Side-chain recognition at the surface of a DUF1801 protein

The target, a DUF1801 domain-containing protein from Thalassolituus, or possibly one domain of it: MSKHWTPVTERHLAAMLRHAEQQMDPALHQIWQLIRLPLPELWQQHPWGDEGCGFWVVAVFGKTCVYFNDISQGFNSSIFMSWGHIEDYQTHTDALDVHLERLFQSHPDLTSAAN

The starting design, a 91-residue minibinder: QALLLLFQAFQSKEQLKAWLSRPKKNVGKIVAEIDDEELEVDFEEVVEYFEEYVDDGDEFDFEELLNDENGPFGIFAKAFEALIQKILKKN

Predicted complex (target, then binder):
């Protein structure tokens, strides 16, 4: 009756990233190459991340990090205040490419800047 | 500008320099379309320009890097904005 879960392995995460990259059109692919971390990092998120070893963060853009939520099995985004700490918890089940498009399409600073 | 948002992910010039200097698996160029023209960004020029700026030892201002609209960072900012606009137009 363990309340713990574990992050996906680095190999599984890499496979998920490669698959998503193959689905990206050229514009998204170029943006992804700019925002991705060279290597994914485990960041802490309280309290849901506490039961595992954290969540894998794969990209940062502004004050937003993009992470894989092992509990919901999907990519999500959160603001961060300091490197290594995820502030918000979201439970979307989207693949990375789908999530990134929605993230940018709903980003208040980008949609506002389009004035 | 969208590019200023990208740089805000990094809390110091040292972190940004490290990011710019790390090997990437992408091509050394970014290609974007603006007003029916292709805008090509040479990422090696961007990195080289930034490294010279930082290696002079003084604090830098991202807005000063963007003041030269035809310099490496000005072109980069325009290209990045164009890529973002393509995503924003997908619904």
């Amino acid at each position: 009756m363990s309340k713990h879960w574990t992050p996906v392995t680095e190999r599984h995460l890499a496979a998920m990233l490669r698959h998503a990259e193959q689905q990206m059109d050229p514009a998204l692919h170029q943006i992804w190459q700019l925002i991705r971390l060279p290597l994914p990092e485990l960041w802490q998120q309280h309290p849901w991340g506490d039961e595992g070893c954290g969540f894998w963060v794969v990209a940062v853009f502004g004050k937003t990090c993009v992470y894989f939520n092992d509990i919901s099995q999907g990519f999500n985004s959160s603001i961060f205040m300091s490197w290594g700490h995820i502030e918000d918890y979201q439970t979307h089940t989207d693949a990375l490419d789908v999530h990134l498009e929605r993230l940018f399409q709903s980003h208040p600073d980008l949609t506002s800047a389009a004035n | 500008q969208a590019l200023l948002l990208l740089f805000q992910a990094f809390q110091s010039k040292e972190q940004l320099k490290a990011w710019l200097s790390r090997p990437k698996k992408n091509v050394g160029k970014i290609v974007a379309e603006i007003d029916d023209e292709e805008l090509e960004v040479d990422f090696e020029e961007v990195v080289e320009y930034f490294e010279e700026y930082v290696d002079d030892g003084d604090e830098f201002d991202f807005e000063e890097l963007l003041n030269d609209e035809n310099g490496p960072f000005g072109i980069f900012a325009k290209a990045f904005e164009a890529l973002i606009q393509k995503i924003l137009k997908k619904n």

The site combines a helical face of the target (A27, Q30, I31, L34, I35) with the loop running through P38, a strand and turn (V60 to K63), and the stretch from F104 to L110. The binder's first helix lies by target F61 and G62, its second by L34 and P38, and its fifth by A27 and I31. All structures and binding effects described here are computational estimates, still to be confirmed by experiment. Changes are made to the binder, and each design is compared with the working design, the best so far.

1. L5Q/Q8G/W19R ranks far worse than the starting design. No reliable complex is predicted. Binder L5 had rested against target F61, D109 and L110, and W19 against target L34, so polar replacements plausibly cost nonpolar contact. Glycine may also loosen the first helix, where Q8 had bonded through backbone to target K63.

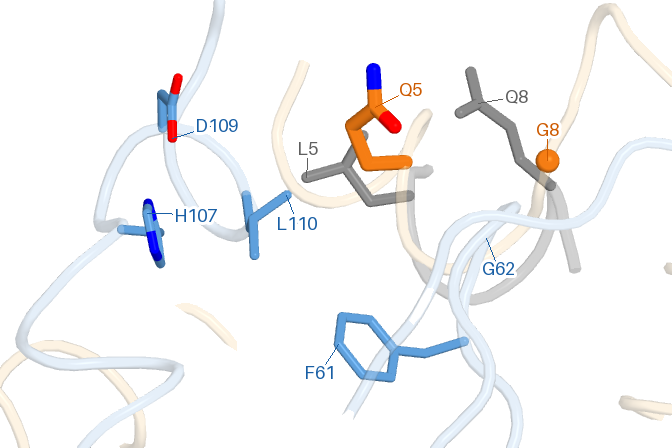
L5Q/Q8G near target F61, G62 and L110, with old side chains in gray, new ones in orange and target residues in blue. Only one of the repeated predictions is pictured each time, with dashes for its possible hydrogen bonds; the discussion ignores those that don't recur across predictions.

2. L5Y/W19Y/P23K is predicted to strengthen binding. Binder Y5 keeps the leucine's contacts and adds a hydrogen bond to target H107. Y19 trades contact with target L34 for P38 and bonds to the backbone of I35 and R36. K23, replacing a proline with no steady contact, lies along target L34 and P38 and bonds to the backbone of Q33 and R36. Each new side chain pairs a nonpolar body with a hydrogen-bonding tip, which probably suits this mixed surface. All three enter the working design.

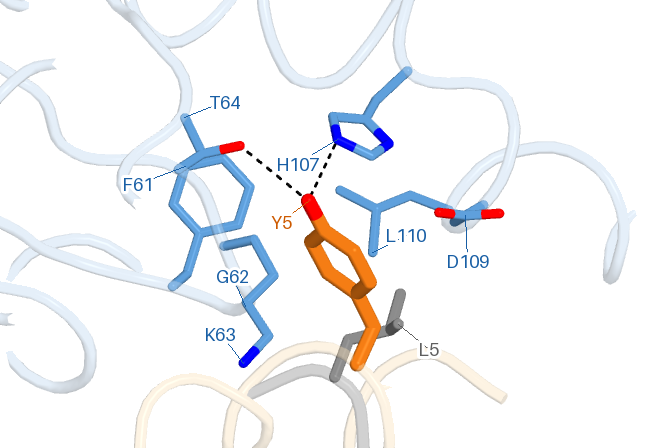
L5Y beside target F61, G62, H107, D109 and L110.

3. F10I/L83H ranks much worse, and the binder cannot be placed with confidence. Its F10 had touched target W83, while its L83 had fitted against target A27, Q30 and I31. Losing an aromatic partner for the tryptophan could be responsible, as could putting a polar ring on a largely nonpolar patch.

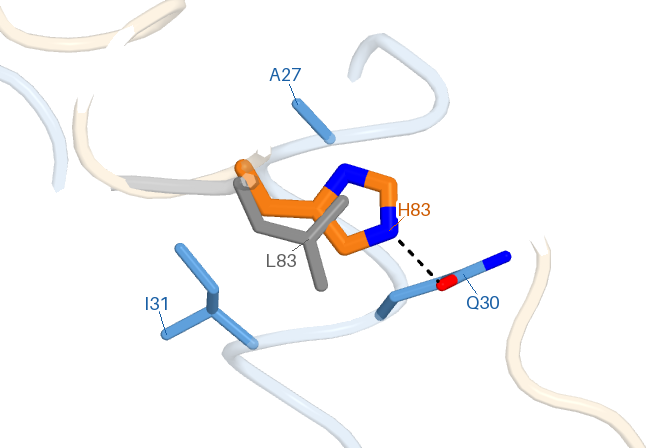
L83H with target A27, Q30 and I31.

4. K23P/V27A/F43Y is predicted to weaken binding greatly, leaving no dependable pose. Proline cannot supply the binder lysine's hydrogen bonds, alanine offers target Q33 less surface, and tyrosine brings a hydroxyl near target L34. The starting design also has proline at 23, so that reversal may not explain the whole loss.

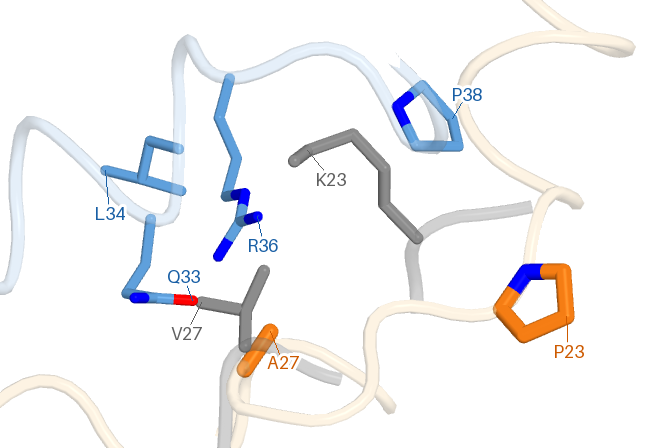
K23P/V27A, overlaid on the earlier design's pose, near target Q33, L34, R36 and P38.

5. L6V/I30T/E81L ranks worse. Binder V6 only grazes target G62, where leucine had reached I35 and F61 and made a backbone hydrogen bond. T30 still meets target L34 and adds Q33, while L81 has no lasting partner. Binder R22 gains a salt bridge to target E41, but Y19 loses its bond to R36. The cost cannot be assigned to one change.

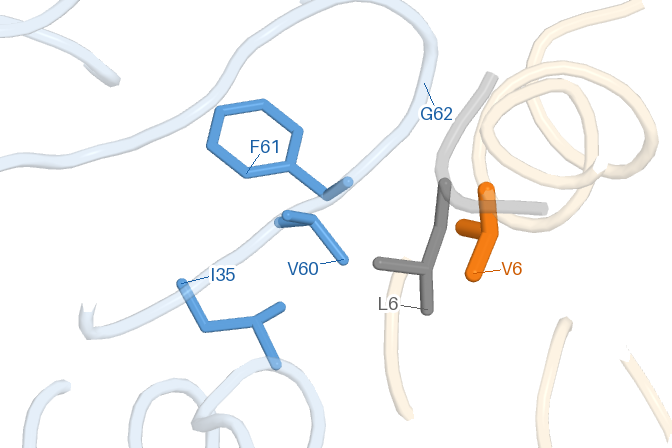
L6V among target I35, V60, F61 and G62.

6. Q1S/L6V ranks better and becomes the working design. Here binder V6 keeps both the contact with target F61 and the backbone bond to G62, while S1 just brushes target A113. Binder F7 gains contact with target L34, and A9 with F61 and G62, suggesting that the first helix settles differently. Valine at 6 is therefore unlikely to be the sole cause of the setback in design 5.

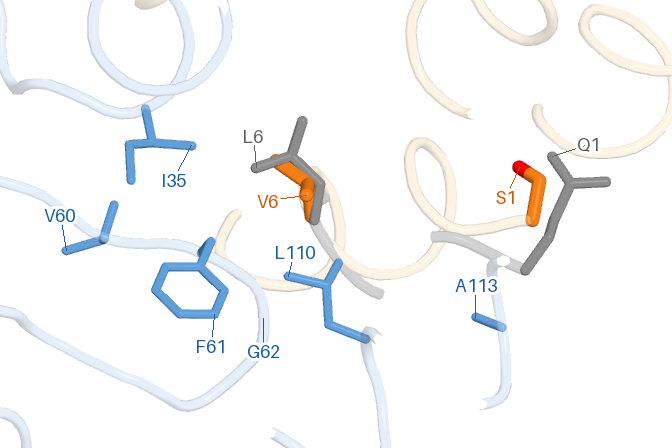
Q1S/L6V with target I35, F61, G62 and A113.

7. N26L/K86F sharply weakens predicted binding, and no trustworthy arrangement emerges. Binder N26 had been at the margin of target Q33, and K86 against A27. Those modest contacts do not explain so large a loss, though both changes may put nonpolar groups where solvent favors polar ones.

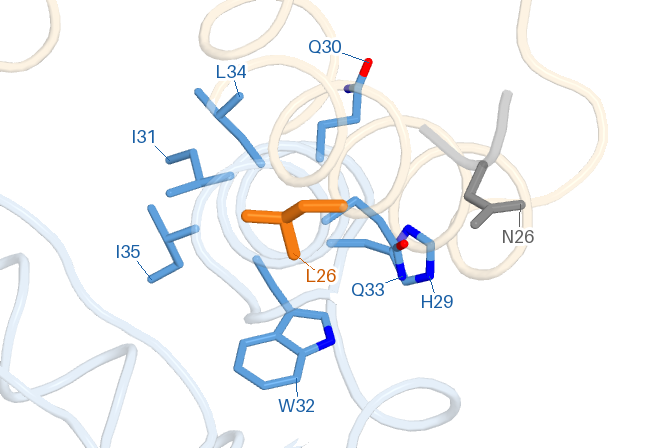
N26L, superimposed on the earlier design's pose, beside target Q30, Q33 and L34.

8. L3I/F10E/K29Q ranks worse. Binder E10 forms a salt bridge with target K63 but gives up the phenylalanine's contact with target W83. I3 loses a faint contact with target L34, and Q29 remains peripheral. Binder Y5 also loses its backbone bond to target G62. An exposed ion pair may be poor compensation, since both charges are already well solvated by water.

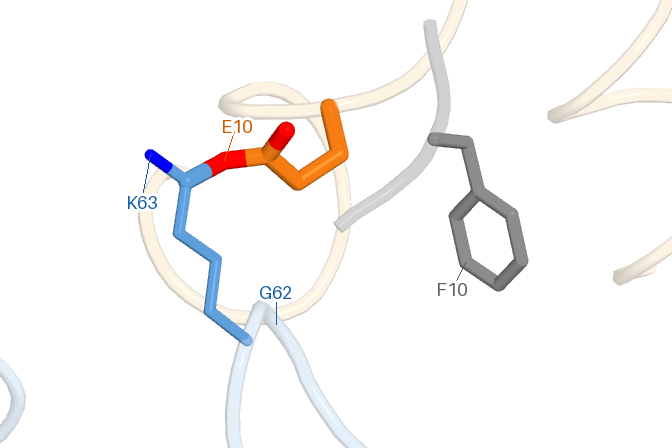
F10E near target G62 and K63, with the old binder laid onto the new pose.

9. S1R/E81L is predicted to weaken binding substantially. The changed positions keep their partners, binder residue 1 skimming target A113 and residue 81 resting on A114. Elsewhere, binder F7 loses target L34, and A9 loses V60 and F61. The first helix may have shifted, but the contacts leave the size of the drop unexplained.

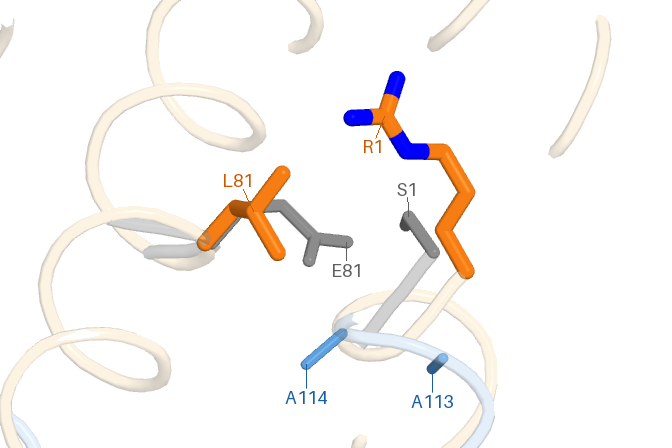
S1R/E81L next to target A113 and A114.

10. I30D/F76L ranks far below the working design, with no credible complex. Binder F76 had been one of several nonpolar residues around target L34, and leucine may cover it less fully. Aspartate at binder position 30, which had only light contact with target Q30, brings a charge near that cluster and is poorly suited to a strand.

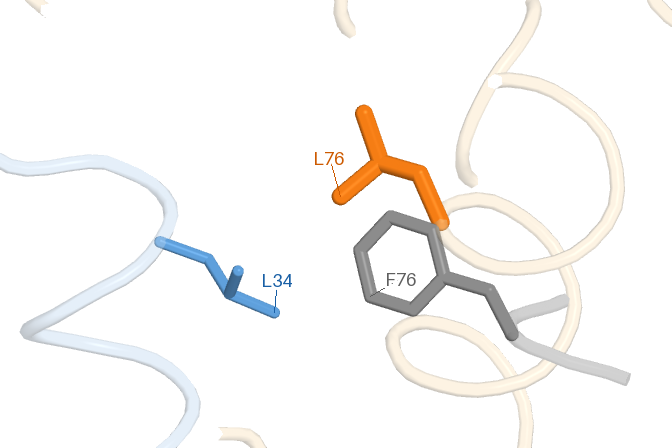
F76L beside target L34.

11. V6L/I34V/I87V leaves predicted binding about the same, so the working design stands. Binder L6 regains target I35, position 34 stays off the interface, and V87 retains the isoleucine's contacts with target A27, L28 and I31. These conservative exchanges seem to be tolerated, although small gains and losses could cancel.

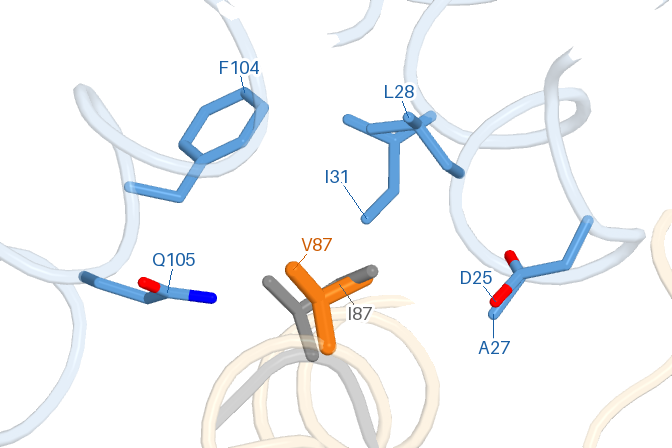
I87V against target A27, L28 and I31.

12. I30L/L83V ranks worse. Binder L30 makes fuller contact with target Q30, while the shorter V83 loses that residue and keeps A27 and I31. Leucine's reach at 83 may matter, or the strand may prefer isoleucine at 30; the pair does not separate these possibilities.

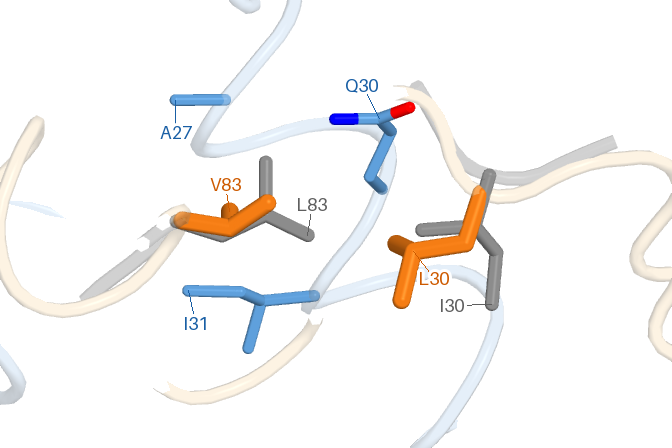
I30L/L83V with target A27, Q30 and I31.

13. F43K/F76W/L83I is predicted to weaken binding severely, and the pose becomes too uncertain to read. Both binder phenylalanines had touched target L34. Lysine introduces charge into that cluster and tryptophan adds bulk, while isoleucine alters the shape that binder position 83 presents to target A27, Q30 and I31. Any of these could spoil a close fit.

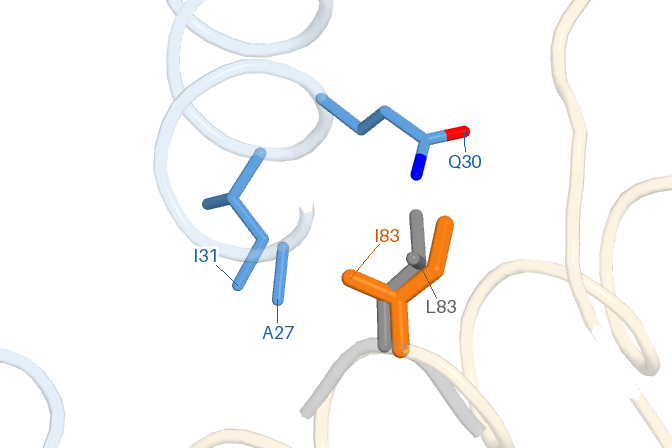
L83I facing target A27, Q30 and I31.

14. Y5W/K23E/L88R ranks far worse. Binder W5 touches the same target residues as tyrosine. E23 makes a salt bridge to target R36 but loses the lysine's backbone bonds and its contacts with L34 and P38. R88 bonds to the backbone of target F104 and H107, while binder V6 and A9 lose their backbone bonds to target G62. The new polar contacts apparently fail to repay these losses.

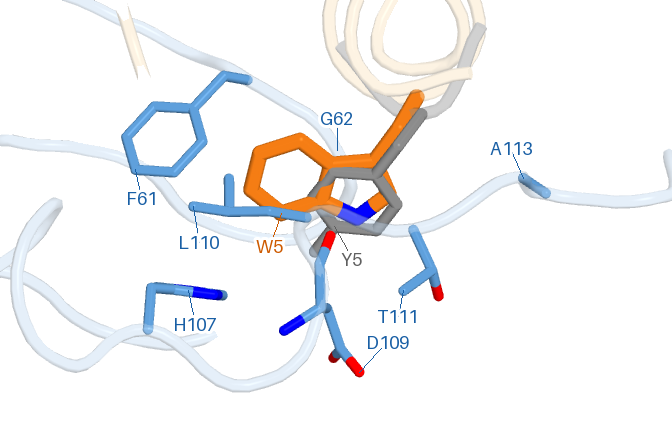
Y5W near target F61, G62, H107, D109 and L110.

15. V6M/I84M is predicted to strengthen binding. Binder M6 reaches target I35 while keeping F61 and the backbone bond to G62. M84 extends from target I31 to F61, F104 and L110. Binder F80 also gains target F61, and Y5 recovers its hydrogen bond to H107, though it loses the one to G62. Long, flexible methionines plausibly fill this nonpolar surface better than short, branched side chains. Both are carried into the working design.

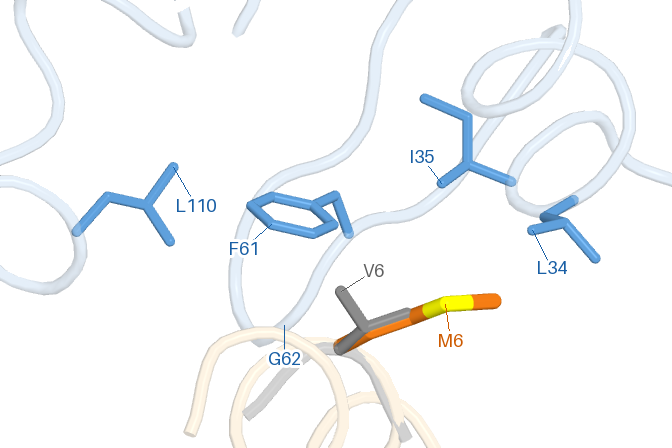
V6M among target L34, I35, F61, G62 and L110.

16. A9P/Q85K ranks worse. Binder P9 keeps target G62 and exchanges V60 for target F80, while K85 only brushes S112. Binder Y5 loses target H107, and M6 loses I35. Proline lacks a backbone amide hydrogen and restricts the chain, so it may distort the end of the first helix and displace these neighbors.

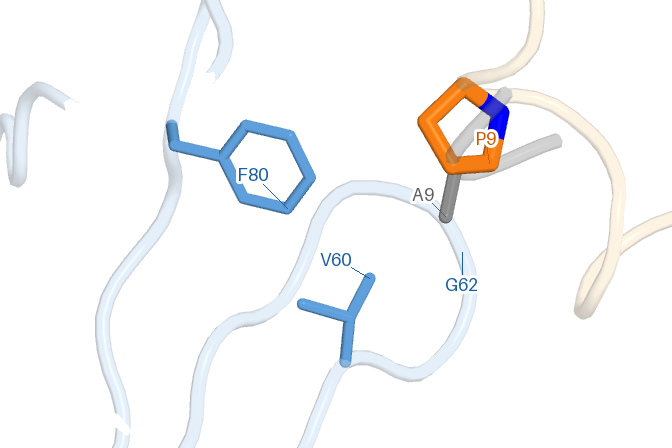
A9P with target V60, G62 and F80.

17. F10Y/F80H weakens predicted binding. Binder Y10 keeps target W83 and adds V60. H80, however, makes only slight contact with target I31 and L34, where phenylalanine had engaged both along with F61. Binder Y5 also loses target F61 and H107. The smaller, more polar ring at 80 is the likelier cause, although it is not tested alone.

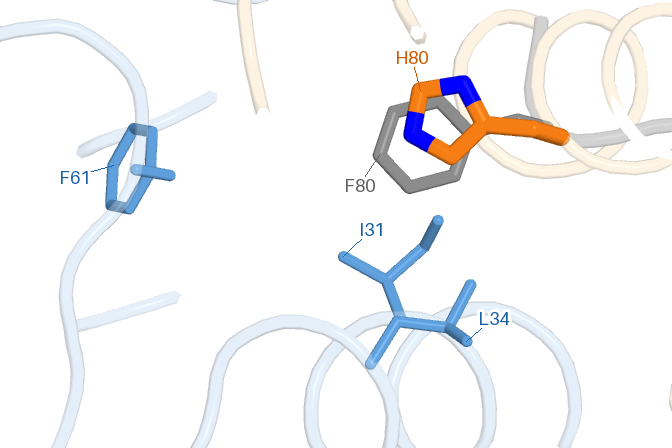
F80H beside target I31, L34 and F61.

18. Q8D/Q15E/L88W ranks worse. Binder D8 loses the backbone bond to target K63, E15 loses a marginal contact with W83, and W88 meets T111 in place of F104. Binder Y5 and M6 again part from target H107 and I35, respectively. The tryptophan may be too large for the leucine's place, and the nearby target lysine forms no salt bridge with the new aspartate.

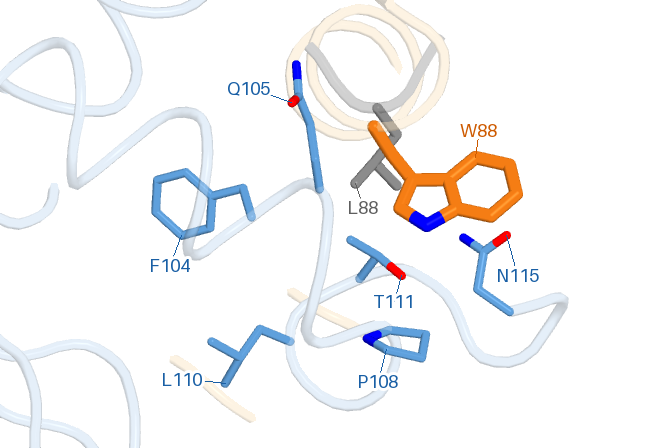
L88W near target F104, Q105, L110 and T111.

19. M6L/Y19W/K23L ranks much worse, with no convincing bound pose. Binder Y19 and K23 had together bonded to the target backbone from Q33 to R36. Tryptophan lacks the tyrosine's hydroxyl, and a leucine side chain cannot form hydrogen bonds. Since leucine at 6 is tolerated in design 11, the changes at 19 and 23 are the stronger suspects.

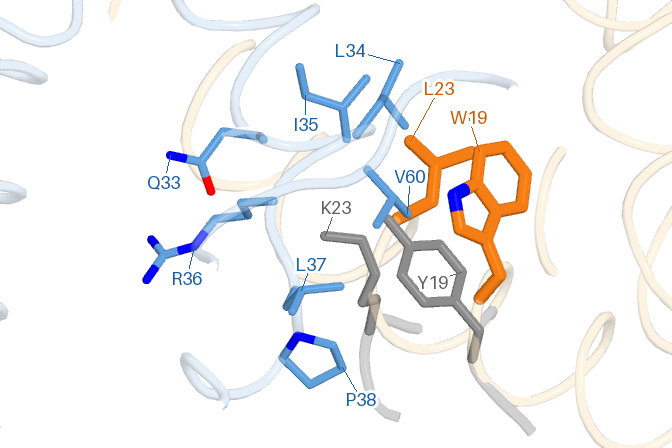
Y19W/K23L, placed on the earlier design's pose, along target Q33 to P38.

The best overall is design 15, which carries Q1S/L5Y/L6M/W19Y/P23K/I84M relative to the start. It ranks far better than the starting design, and its predicted interface is confident.

Its sequence: SALLYMFQAFQSKEQLKAYLSRKKKNVGKIVAEIDDEELEVDFEEVVEYFEEYVDDGDEFDFEELLNDENGPFGIFAKAFEALMQKILKKN

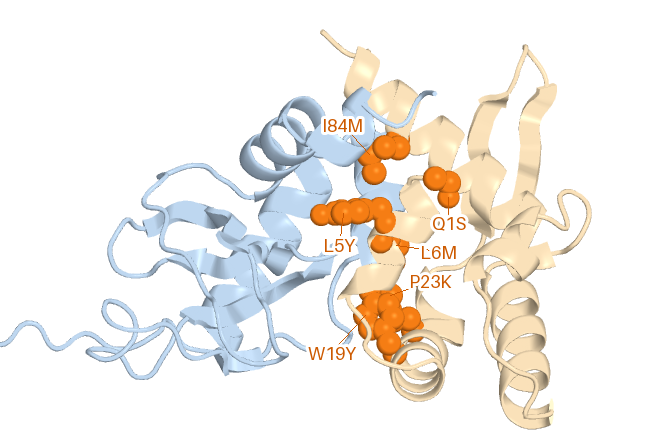
The final complex, with the target in pale blue, the binder in pale orange and side chains that differ from the start as orange spheres.

The predictions favor a binder that covers target I31, L34, I35, F61 and F104 with well-fitted nonpolar side chains. Phenylalanines at binder positions 43, 76 and 80 surround target L34, and leucine at 83 fits against A27, Q30 and I31. Methionines at 6 and 84 share target F61, although position 6 also accepts leucine or valine. Position 87 appears to take isoleucine or valine, and F10 supplies an aromatic partner for target W83.

Around this center, the favored side chains combine nonpolar contact with hydrogen bonding: binder Y5 toward target H107, and Y19 and K23 toward the backbone from Q33 to R36. The first helix stays close enough to bond to the backbone of target G62, and binder K90 pairs with target D25 and E101 at the edge.

Because the changes come in groups, these preferences are inferences. The predictions argue against polar or reshaped side chains in the nonpolar center, proline at binder position 9, larger residues at 88, and replacing the hydrogen-bond donors at 19 and 23. They also discourage trading a fitted contact for a salt bridge, as in the designs with glutamate at binder position 10 or 23.